The starting design was an antibody Fv set against a bacterial antitoxin Xre/MbcA/ParS-like toxin-binding domain-containing protein. Its heavy chain (HC) loops lay across the target's helices and loops, with the light chain (LC) at the edge.

Target: MTAINTASDPITQVHRQAVAAPLTEVAGLLQEVLSRRLTAFIAGVKDGKTVSRWANGEVTEIREHETEQRLRTAYEIAQLLLLHDSPQTVKAWFIGLNPQLDDRSPAEVIREGQLREALAAARAFVVGG

Starting design: VH: QVQLQESGPGLVKPSETLSLTCTVSGFSISGRYWHWVRQAPGKGLEWLGVINDFGFRKYNTPFTSRLTISVDTSKNQFSLKLSSVTAADTAVYYCARKEKRVFGHWGQGTLVTVSS VL: EIVLTQSPDFQSVTPKEKVTITCRASQSVSSYLHWYQQKPDQSPKLLIKHASTLESGIPSRFSGSGSGTDFTLTINSLEAEDAATYYCQQSSSMPATFGQGTKLEIK

Computed backbone of the complex, before any changes:
């Protein structure tokens, strides 16, 4: 059964949160669920210190558009998967090789900027699984 | 440019442990997926397993009890240990990077002979 | 696991002839079938990816075709340097598996 997207629909609400959430919330969730190091990898930044600075509010905006898009897409996916799955399962999904992503992990695909493909795989996982 | 190079002893005695290291240069191993493949003399290619440094591992079924693949991000290396070896484990061992379903980057290969 | 069976195992060929090597999968691999060339004492070299896409730097005399279970590698005008062993490899499912190889020799 295909999910219906409405204003009260959880998928729509997660998307709205990903667009609007402050950077501290985005980075905070991601470092808790994925770790600082994996979050840094996905965002395409050097190391977890950058993620920590976002999470504690030392840096309030991201200058590079692509970096912000990667981070917010990862946040949207993590939130979507957390509706029904443990943090451990969510992390395993991000690092597992995914047949829909041409045997790449969602983490790799997000880092490479294929954000729509990663979101589609996450939505398929929620519906099918 | 991604470059991979295998290193380790070329001779191993039966029942001992085969140990090899792949050094990756020109590319960080973190977040990526690194494979071992072997080829017995005059035979075909056999996939052994894959690892990533965030906790993903998978080993080919015949090797699950004997094979350990590990990664050391500080040295940009990943390694293979195969315990309880026999003559059947004599092969050229390759490390490789798989990208979009294909093995596009291979090490030069290293021959390991299992012999008394 | 998916078994790949190549044909022939060996072929002795005259330069400039057309060579055809087949690979049959035990179940559908879609287009996730790749071809490698291996010369003595060398690592495998990717020739064709995703059934029919020629890898950069590979001569145009090489081509691939097929989908599902039946695949073909073609060398349209064999050159002496093409003497090698050729392997197909599927990436549809883990474990990755390879065909047994086809050795080409020059007459």
């Amino acid at each position: 059964m295909t999910a219906i997207n409405t204003a009260s629909d959880p998928i729509t609400q997660v998307h709205r949160q990903a667009v609007a959430a402050p950077l501290t919330e985005v980075a905070g969730l991601l470092q808790e669920v994925l770790s600082r190091r994996l979050t840094a990898f996905i965002a395409g930044v050097k190391d977890g210190k950058t993620v920590s600075r976002w999470a504690n509010g030392e840096v309030t905006e991201i200058r590079e558009h692509e970096t912000e898009q990667r981070l917010r897409t990862a946040y949207e996916i993590a939130q979507l998967l957390l509706l029904h799955d443990s943090p451990q399962t969510v992390k395993a999904w991000f690092i597992g090789l995914n047949p829909q992503l041409d045997d790449r992990s969602p983490a790799e695909v997000i880092r490479e900027g294929q954000l729509r493909e990663a979101l589609a795989a996450a939505r398929a996982f929620v519906v099918g699984g | 440019q991604v470059q991979l190079q295998e290193s380790g002893p070329g001779l191993v005695k039966p029942s001992e442990t085969l140990s090899l290291t792949c050094t990756v240069s020109g590319f960080s191993i973190s977040g990526r997926y690194w494979h071992w493949v072997r080829q017995a003399p005059g035979k075909g290619l056999e996939w052994l397993g894959v690892i990533n440094d965030f906790g993903f591992r998978k080993y080919n079924t015949p090797f699950t009890s004997r094979l350990t693949i590990s990664v050391d991000t500080s040295k940009n290396q990943f390694s293979l240990k195969l315990s309880s070896v026999t003559a059947a484990d004599t092969a050229v061992y390759y490390c490789a990077r798989k990208e979009k379903r294909v093995f596009g980057h291979w090490g030069q290969g290293t021959l390991v002979t299992v012999s008394s | 696991e998916i078994v790949l069976t190549q044909s022939p195992d060996f072929q002795s060929v005259t330069p400039k002839e057309k060579v055809t090597i087949t690979c049959r999968a035990s179940q559908s691999v879609s287009s996730y079938l790749h071809w490698y060339q291996q010369k003595p004492d060398q690592s495998p070299k990717l020739l064709i990816k995703h059934a029919s896409t020629l890898e950069s730097g590979i001569p145009s005399r090489f081509s691939g075709s097929g989908s599902g279970t039946d695949f073909t590698l073609t060398i349209n005008s064999l050159e002496a340097e093409d003497a090698a062993t050729y392997y197909c490899q599927q990436s549809s499912s883990m474990p990755a598996t390879f065909g047994q190889g086809t050795k080409l020799e020059i007459k």

Numbering is sequential along each chain. At one end of the site, HC F54 packed against target R37, L38, F41 and I95, while HC S30 and D53 made polar contacts with R37. In the middle, HC Y33 and F56 met target L97. At the other end, HC K98 and R101 faced the acidic target pair D102 and D103.

Every structure and outcome here was computed, with each verdict coming from a model's score for the predicted interface rather than from an experiment.

## Step 1: HC F54M

F54, in CDR-H2, rested its ring against target R37, L38, F41 and I95. With methionine there, predicted affinity was far lower. The variant could not be placed confidently on the target, suggesting that a flexible chain is a poor stand-in for a broad ring on this patch.

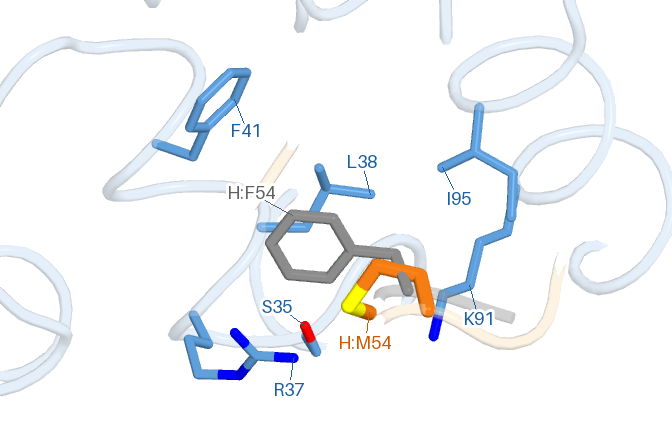
HC F54M laid onto the earlier pose near target R37, L38, F41 and I95, with the old side chain gray, the new one orange and target residues blue. The close-ups each come from a single predicted structure, whose polar contacts are dashed; the text follows the consensus of the predictions, so the two can differ.

## Step 2: LC Y32Q

This CDR-L1 tyrosine only grazed target D102. The glutamine variant was predicted to bind worse. Q32 held no steady target contact, and HC R32 lost its packing against target F41, so the tyrosine may have helped set how the Fv sat.

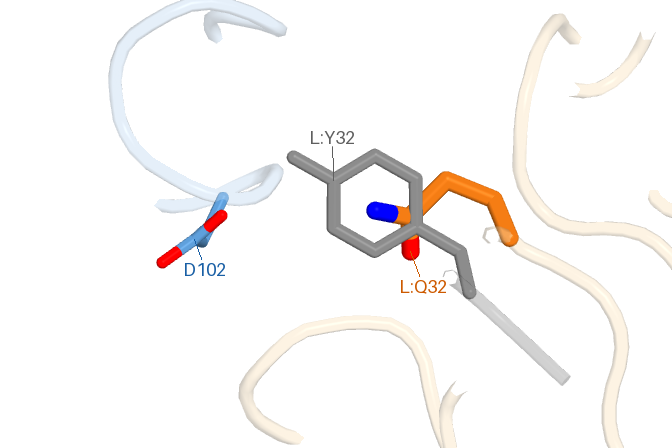
LC Y32Q beside target D102.

## Step 3: HC G31D

G31, in CDR-H1, lay just within reach of target F41 and E108. Aspartate was predicted to be strongly deleterious. No reliable pose emerged, perhaps because there was little room for a side chain.

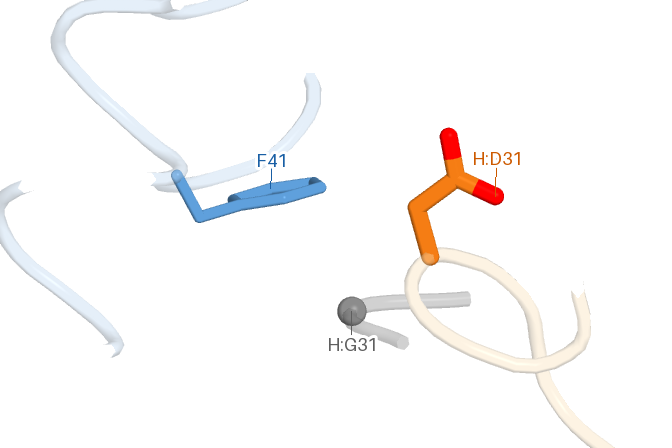
HC G31D beside target F41.

## Step 4: HC R97I

R97, in CDR-H3, made only glancing contact with target E108. Isoleucine was inferior by the score. It had no stable target contact, and HC R32 lost both its packing on target F41 and its proximity to target R111. The arginine may have supported the neighboring loop.

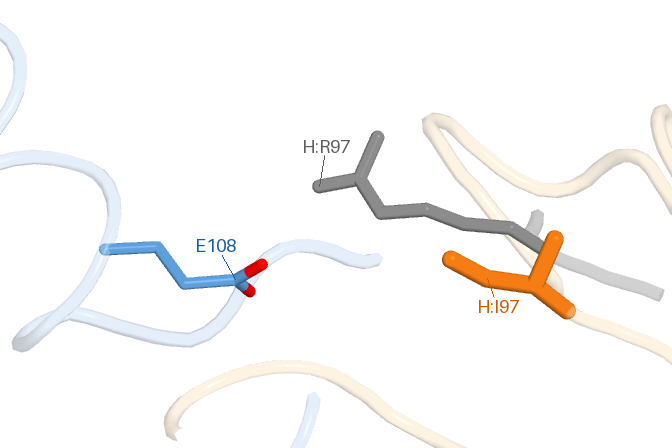
HC R97I with target E108.

## Step 5: HC G31F

The glycine that skimmed target F41 and E108 next became phenylalanine. This variant was predicted to bind far worse. Its placement was uncertain, and a ring faring as badly as an acid pointed to space or backbone shape more than charge.

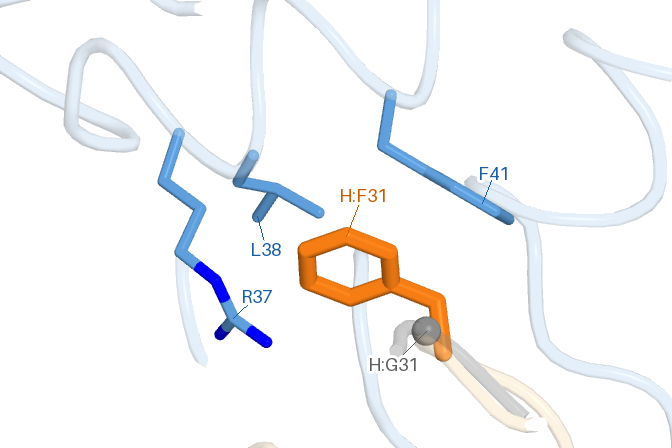
HC G31F near target R37, L38 and F41.

## Step 6: LC M94W

M94, in CDR-L3, brushed target L97. Predicted affinity was higher with tryptophan, and this variant replaced the starting design as the running best. W94 packed against L97 and HC F56 gained contact with target I95, although HC R32 and R101 stopped packing on target F41 and D102, respectively. The larger ring probably covered the hydrophobic leucine more fully.

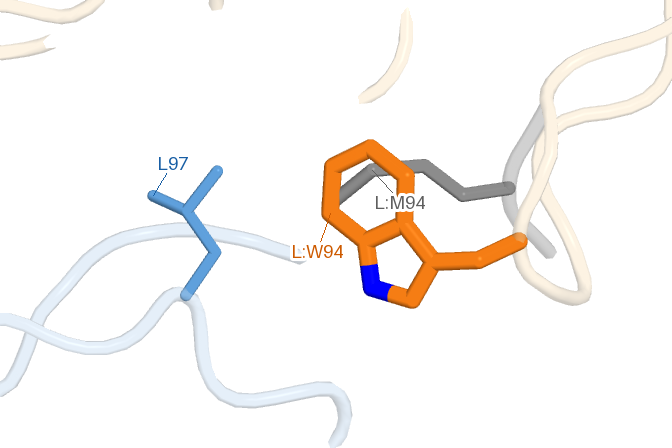
LC M94W beside target L97.

## Step 7: HC R101V

In the running best, R101 of CDR-H3 hydrogen-bonded to the target's P99 backbone, formed a salt bridge with D102 and packed against D103. Valine was expected to reduce affinity. It merely packed against target D102, and HC F54 lost contact with target I95. A short nonpolar group apparently could not replace the polar bonds.

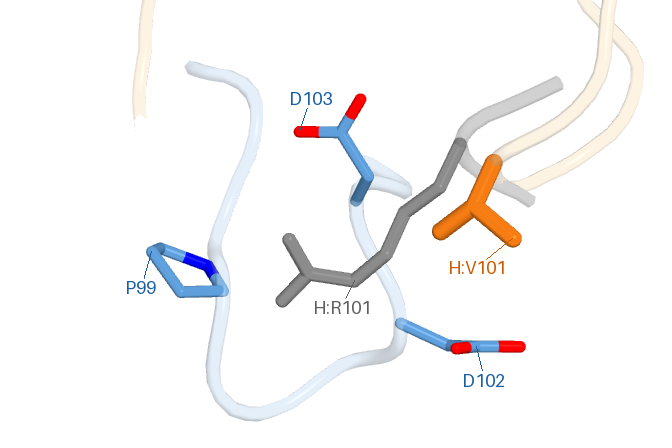
HC R101V with target P99, D102 and D103.

## Step 8: HC G55L

G55, between the CDR-H2 phenylalanines, scarcely touched target I95. The leucine variant was far inferior by the score. L55 found no steady partner, and the hydrogen bond from HC S30 to target R37 disappeared. Glycine allows backbone angles that other residues resist, and this turn may need them.

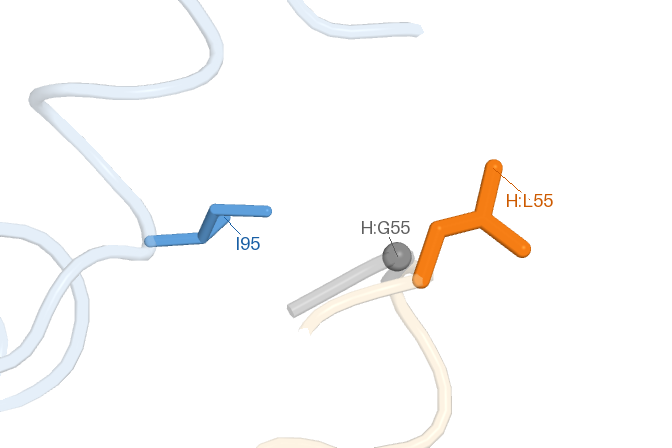
HC G55L near target I95.

## Step 9: HC S30R

S30, in CDR-H1, hydrogen-bonded to target R37. Predicted affinity fell sharply with arginine. There was no trustworthy pose to inspect, but a long, positive side chain beside R37 could cause both crowding and repulsion.

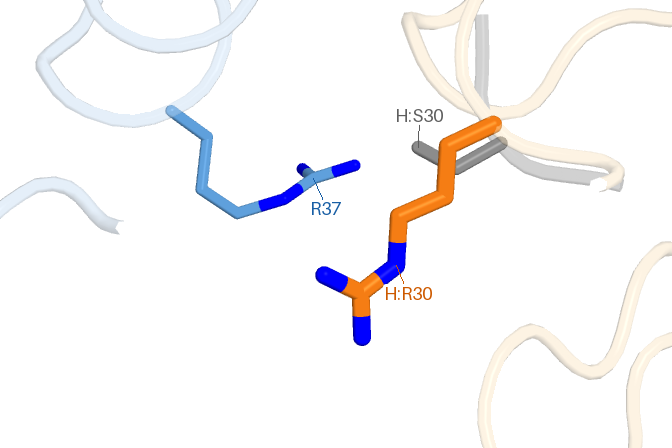
HC S30R beside target R37.

## Step 10: HC D53F

D53, in CDR-H2, formed a salt bridge with target R37. Phenylalanine was predicted to be highly deleterious. The complex could not be modelled with confidence, plausibly because the substitution took away R37's charge partner and added bulk in its place.

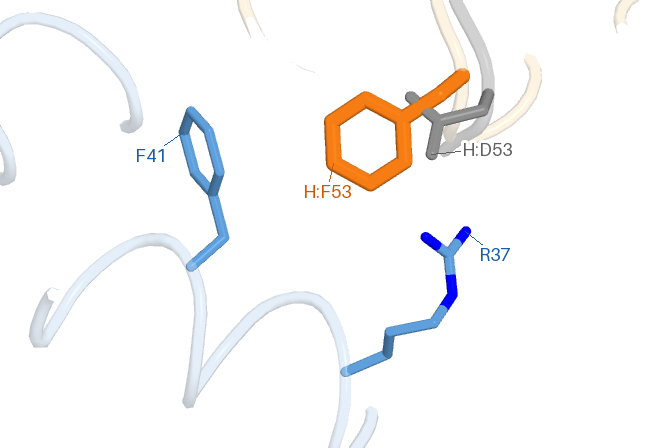
HC D53F laid onto the earlier pose, with target R37 and F41.

## Step 11: HC R101K

Lysine replaced the arginine that engaged target P99, D102 and D103. The variant was predicted to bind worse than the running best. K101 packed against target D103 and formed a salt bridge with it, but the bonds to P99 and D102 were gone. Charge alone seemed insufficient: arginine's flat guanidinium group can bridge partners that lysine's amine cannot easily span.

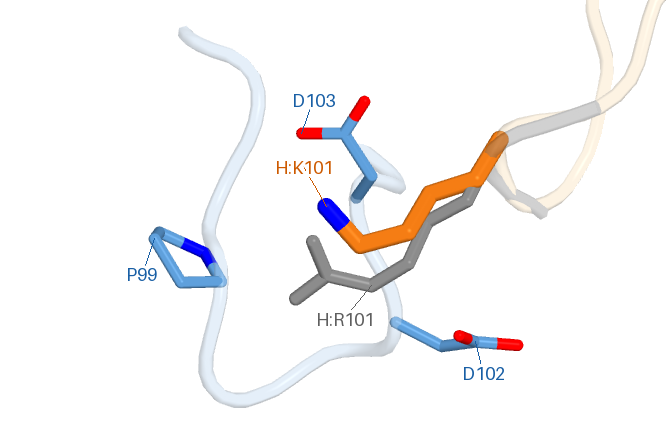
HC R101K with target P99, D102 and D103.

## Step 12: HC R101Y

The same arginine, bonded to target P99 and D102, became tyrosine. Predicted affinity was lower. Y101 packed against target D102 and D103 and made a backbone hydrogen bond to D103. Elsewhere, HC S30 lost its bond to target R37, and HC R32 lost a salt bridge with target E112. The new contacts probably could not make up for the missing charge.

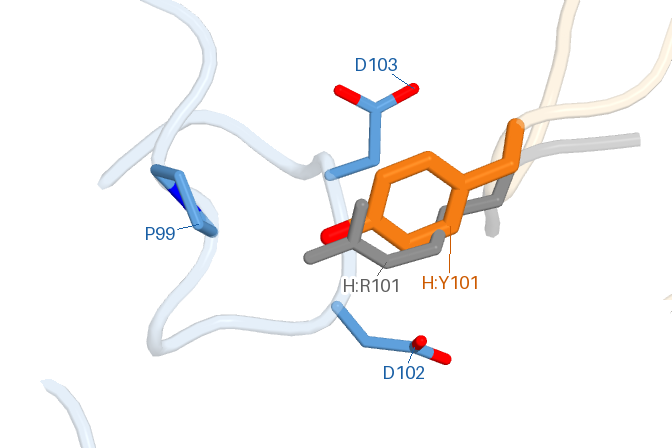
HC R101Y near target P99, D102 and D103.

## Step 13: HC G31L

Leucine took the place of the glycine lightly touching target F41 and E108. It was expected to reduce affinity greatly. Again no dependable pose was found. With acidic, aromatic and aliphatic replacements all faring badly, the position appeared to need glycine's small size or flexibility.

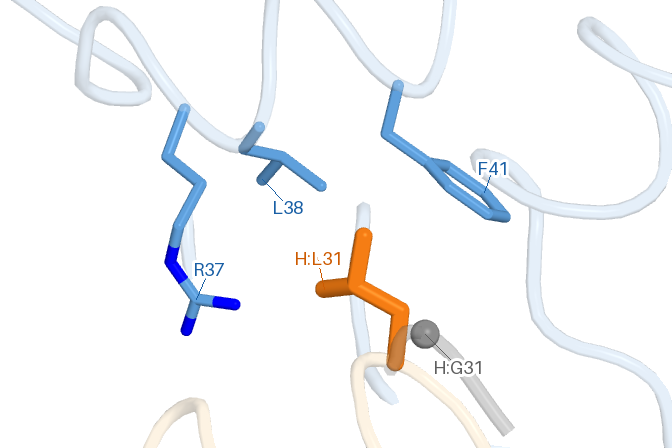
HC G31L near target R37, L38 and F41.

## Step 14: HC Y33F

Y33, in CDR-H1, packed against target L97, S105 and E108 and hydrogen-bonded to S105 and the I95 backbone. Removing its hydroxyl was predicted to be beneficial, and Y33F joined LC M94W in the running best.

F33 packed against target G96, L97, R104 and S105. HC N52 now bonded to the target I95 backbone, while HC R101 regained packing on target D102 and a salt bridge with D103. HC S30 lost its bond to target R37, and LC W94 its packing on target L97. The ring may have settled more comfortably without the hydroxyl, with N52 taking over the backbone bond.

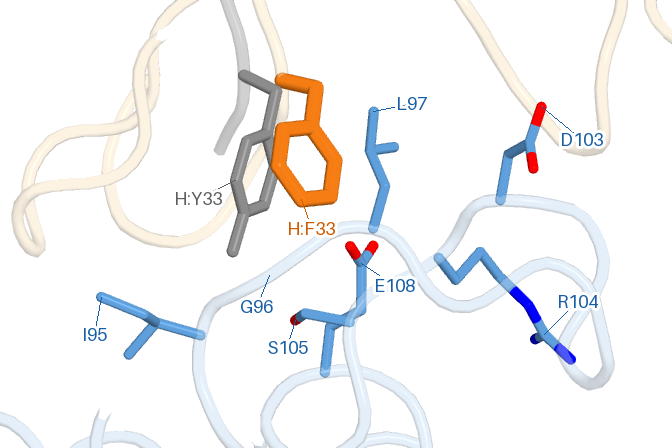
HC Y33F among target I95, G96, L97, R104, S105 and E108.

## Step 15: HC R101F

R101 now formed salt bridges with target D102 and D103 alongside its bond to the P99 backbone. With phenylalanine, the design was predicted to bind far worse. The ring kept only the packing against the aspartates, and HC K100 lost contact with target R104. Removing a charge partner from this acidic loop was the likely cost.

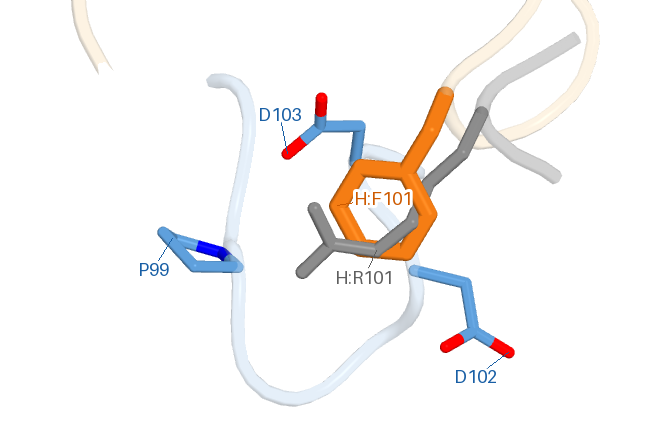
HC R101F with target P99, D102 and D103.

## Step 16: HC K100G

K100, in CDR-H3, packed against target D102 and R104, its positive charge close to that of R104. Glycine was superior by the score and was carried into the running best. G100 only skimmed target D102, D103 and R104. Relief from repulsion probably outweighed the lost packing, though extra loop flexibility could also have contributed.

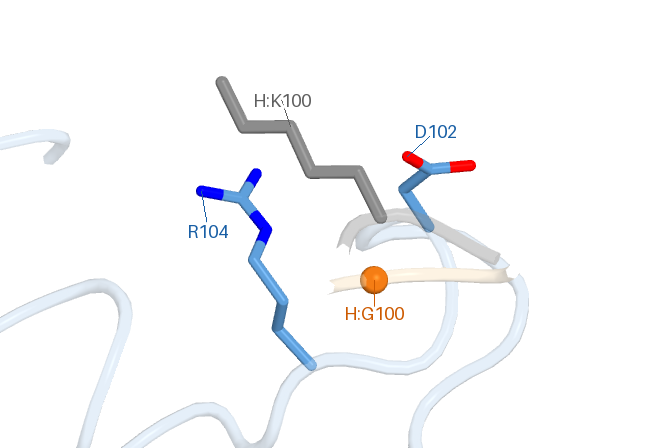
HC K100G beside target D102 and R104.

## Step 17: HC N52L

N52, in CDR-H2, hydrogen-bonded to the backbone of target I95. Predicted affinity was much lower with leucine. L52 packed against I95 without that bond. HC R32 gained a salt bridge with target E108, but HC F33 and F56 lost packing on target G96 and I95, respectively, and HC D53 lost its backbone bond to target R37. The asparagine seems to have kept these neighbors aligned.

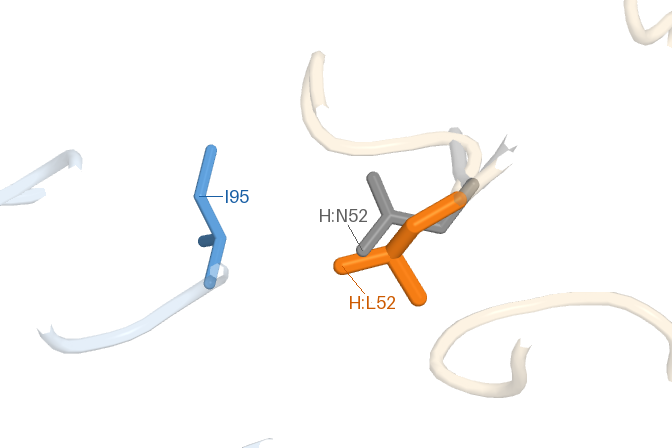
HC N52L beside target I95.

## The resulting design

The best design in the series combined HC Y33F/K100G with LC M94W, and its predicted affinity was far higher than that of the start.

Final design: VH: QVQLQESGPGLVKPSETLSLTCTVSGFSISGRFWHWVRQAPGKGLEWLGVINDFGFRKYNTPFTSRLTISVDTSKNQFSLKLSSVTAADTAVYYCARKEGRVFGHWGQGTLVTVSS VL: EIVLTQSPDFQSVTPKEKVTITCRASQSVSSYLHWYQQKPDQSPKLLIKHASTLESGIPSRFSGSGSGTDFTLTINSLEAEDAATYYCQQSSSWPATFGQGTKLEIK

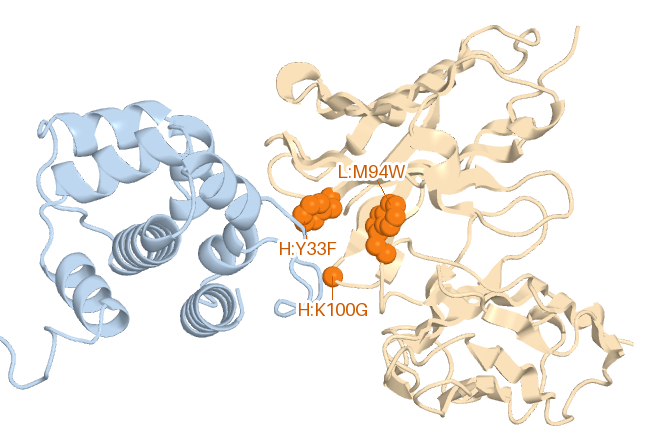
The whole final complex, with the target pale blue, the binder pale orange and the side chains that differ from the start as orange spheres.

## What this target wants

The predictions favor aromatic side chains over the target's hydrophobic surface: HC F54 against L38, F41 and I95, and HC F33 and F56 around G96 and L97. Tryptophan is preferred to methionine at LC 94, although its packing on the target did not persist.

Around that core, they favor closely matched polar partners: HC D53 for target R37, HC N52 for the target I95 backbone, and HC K98 and R101 for the target's acidic D102 and D103. At HC 101, arginine outranked every replacement tried, including lysine.

They argue against replacing the glycines at HC 31 and 55, or trading those polar partners for hydrophobic residues. They also disfavor positive side chains next to the target's arginines, as at HC 30 beside R37 and HC 100 beside R104.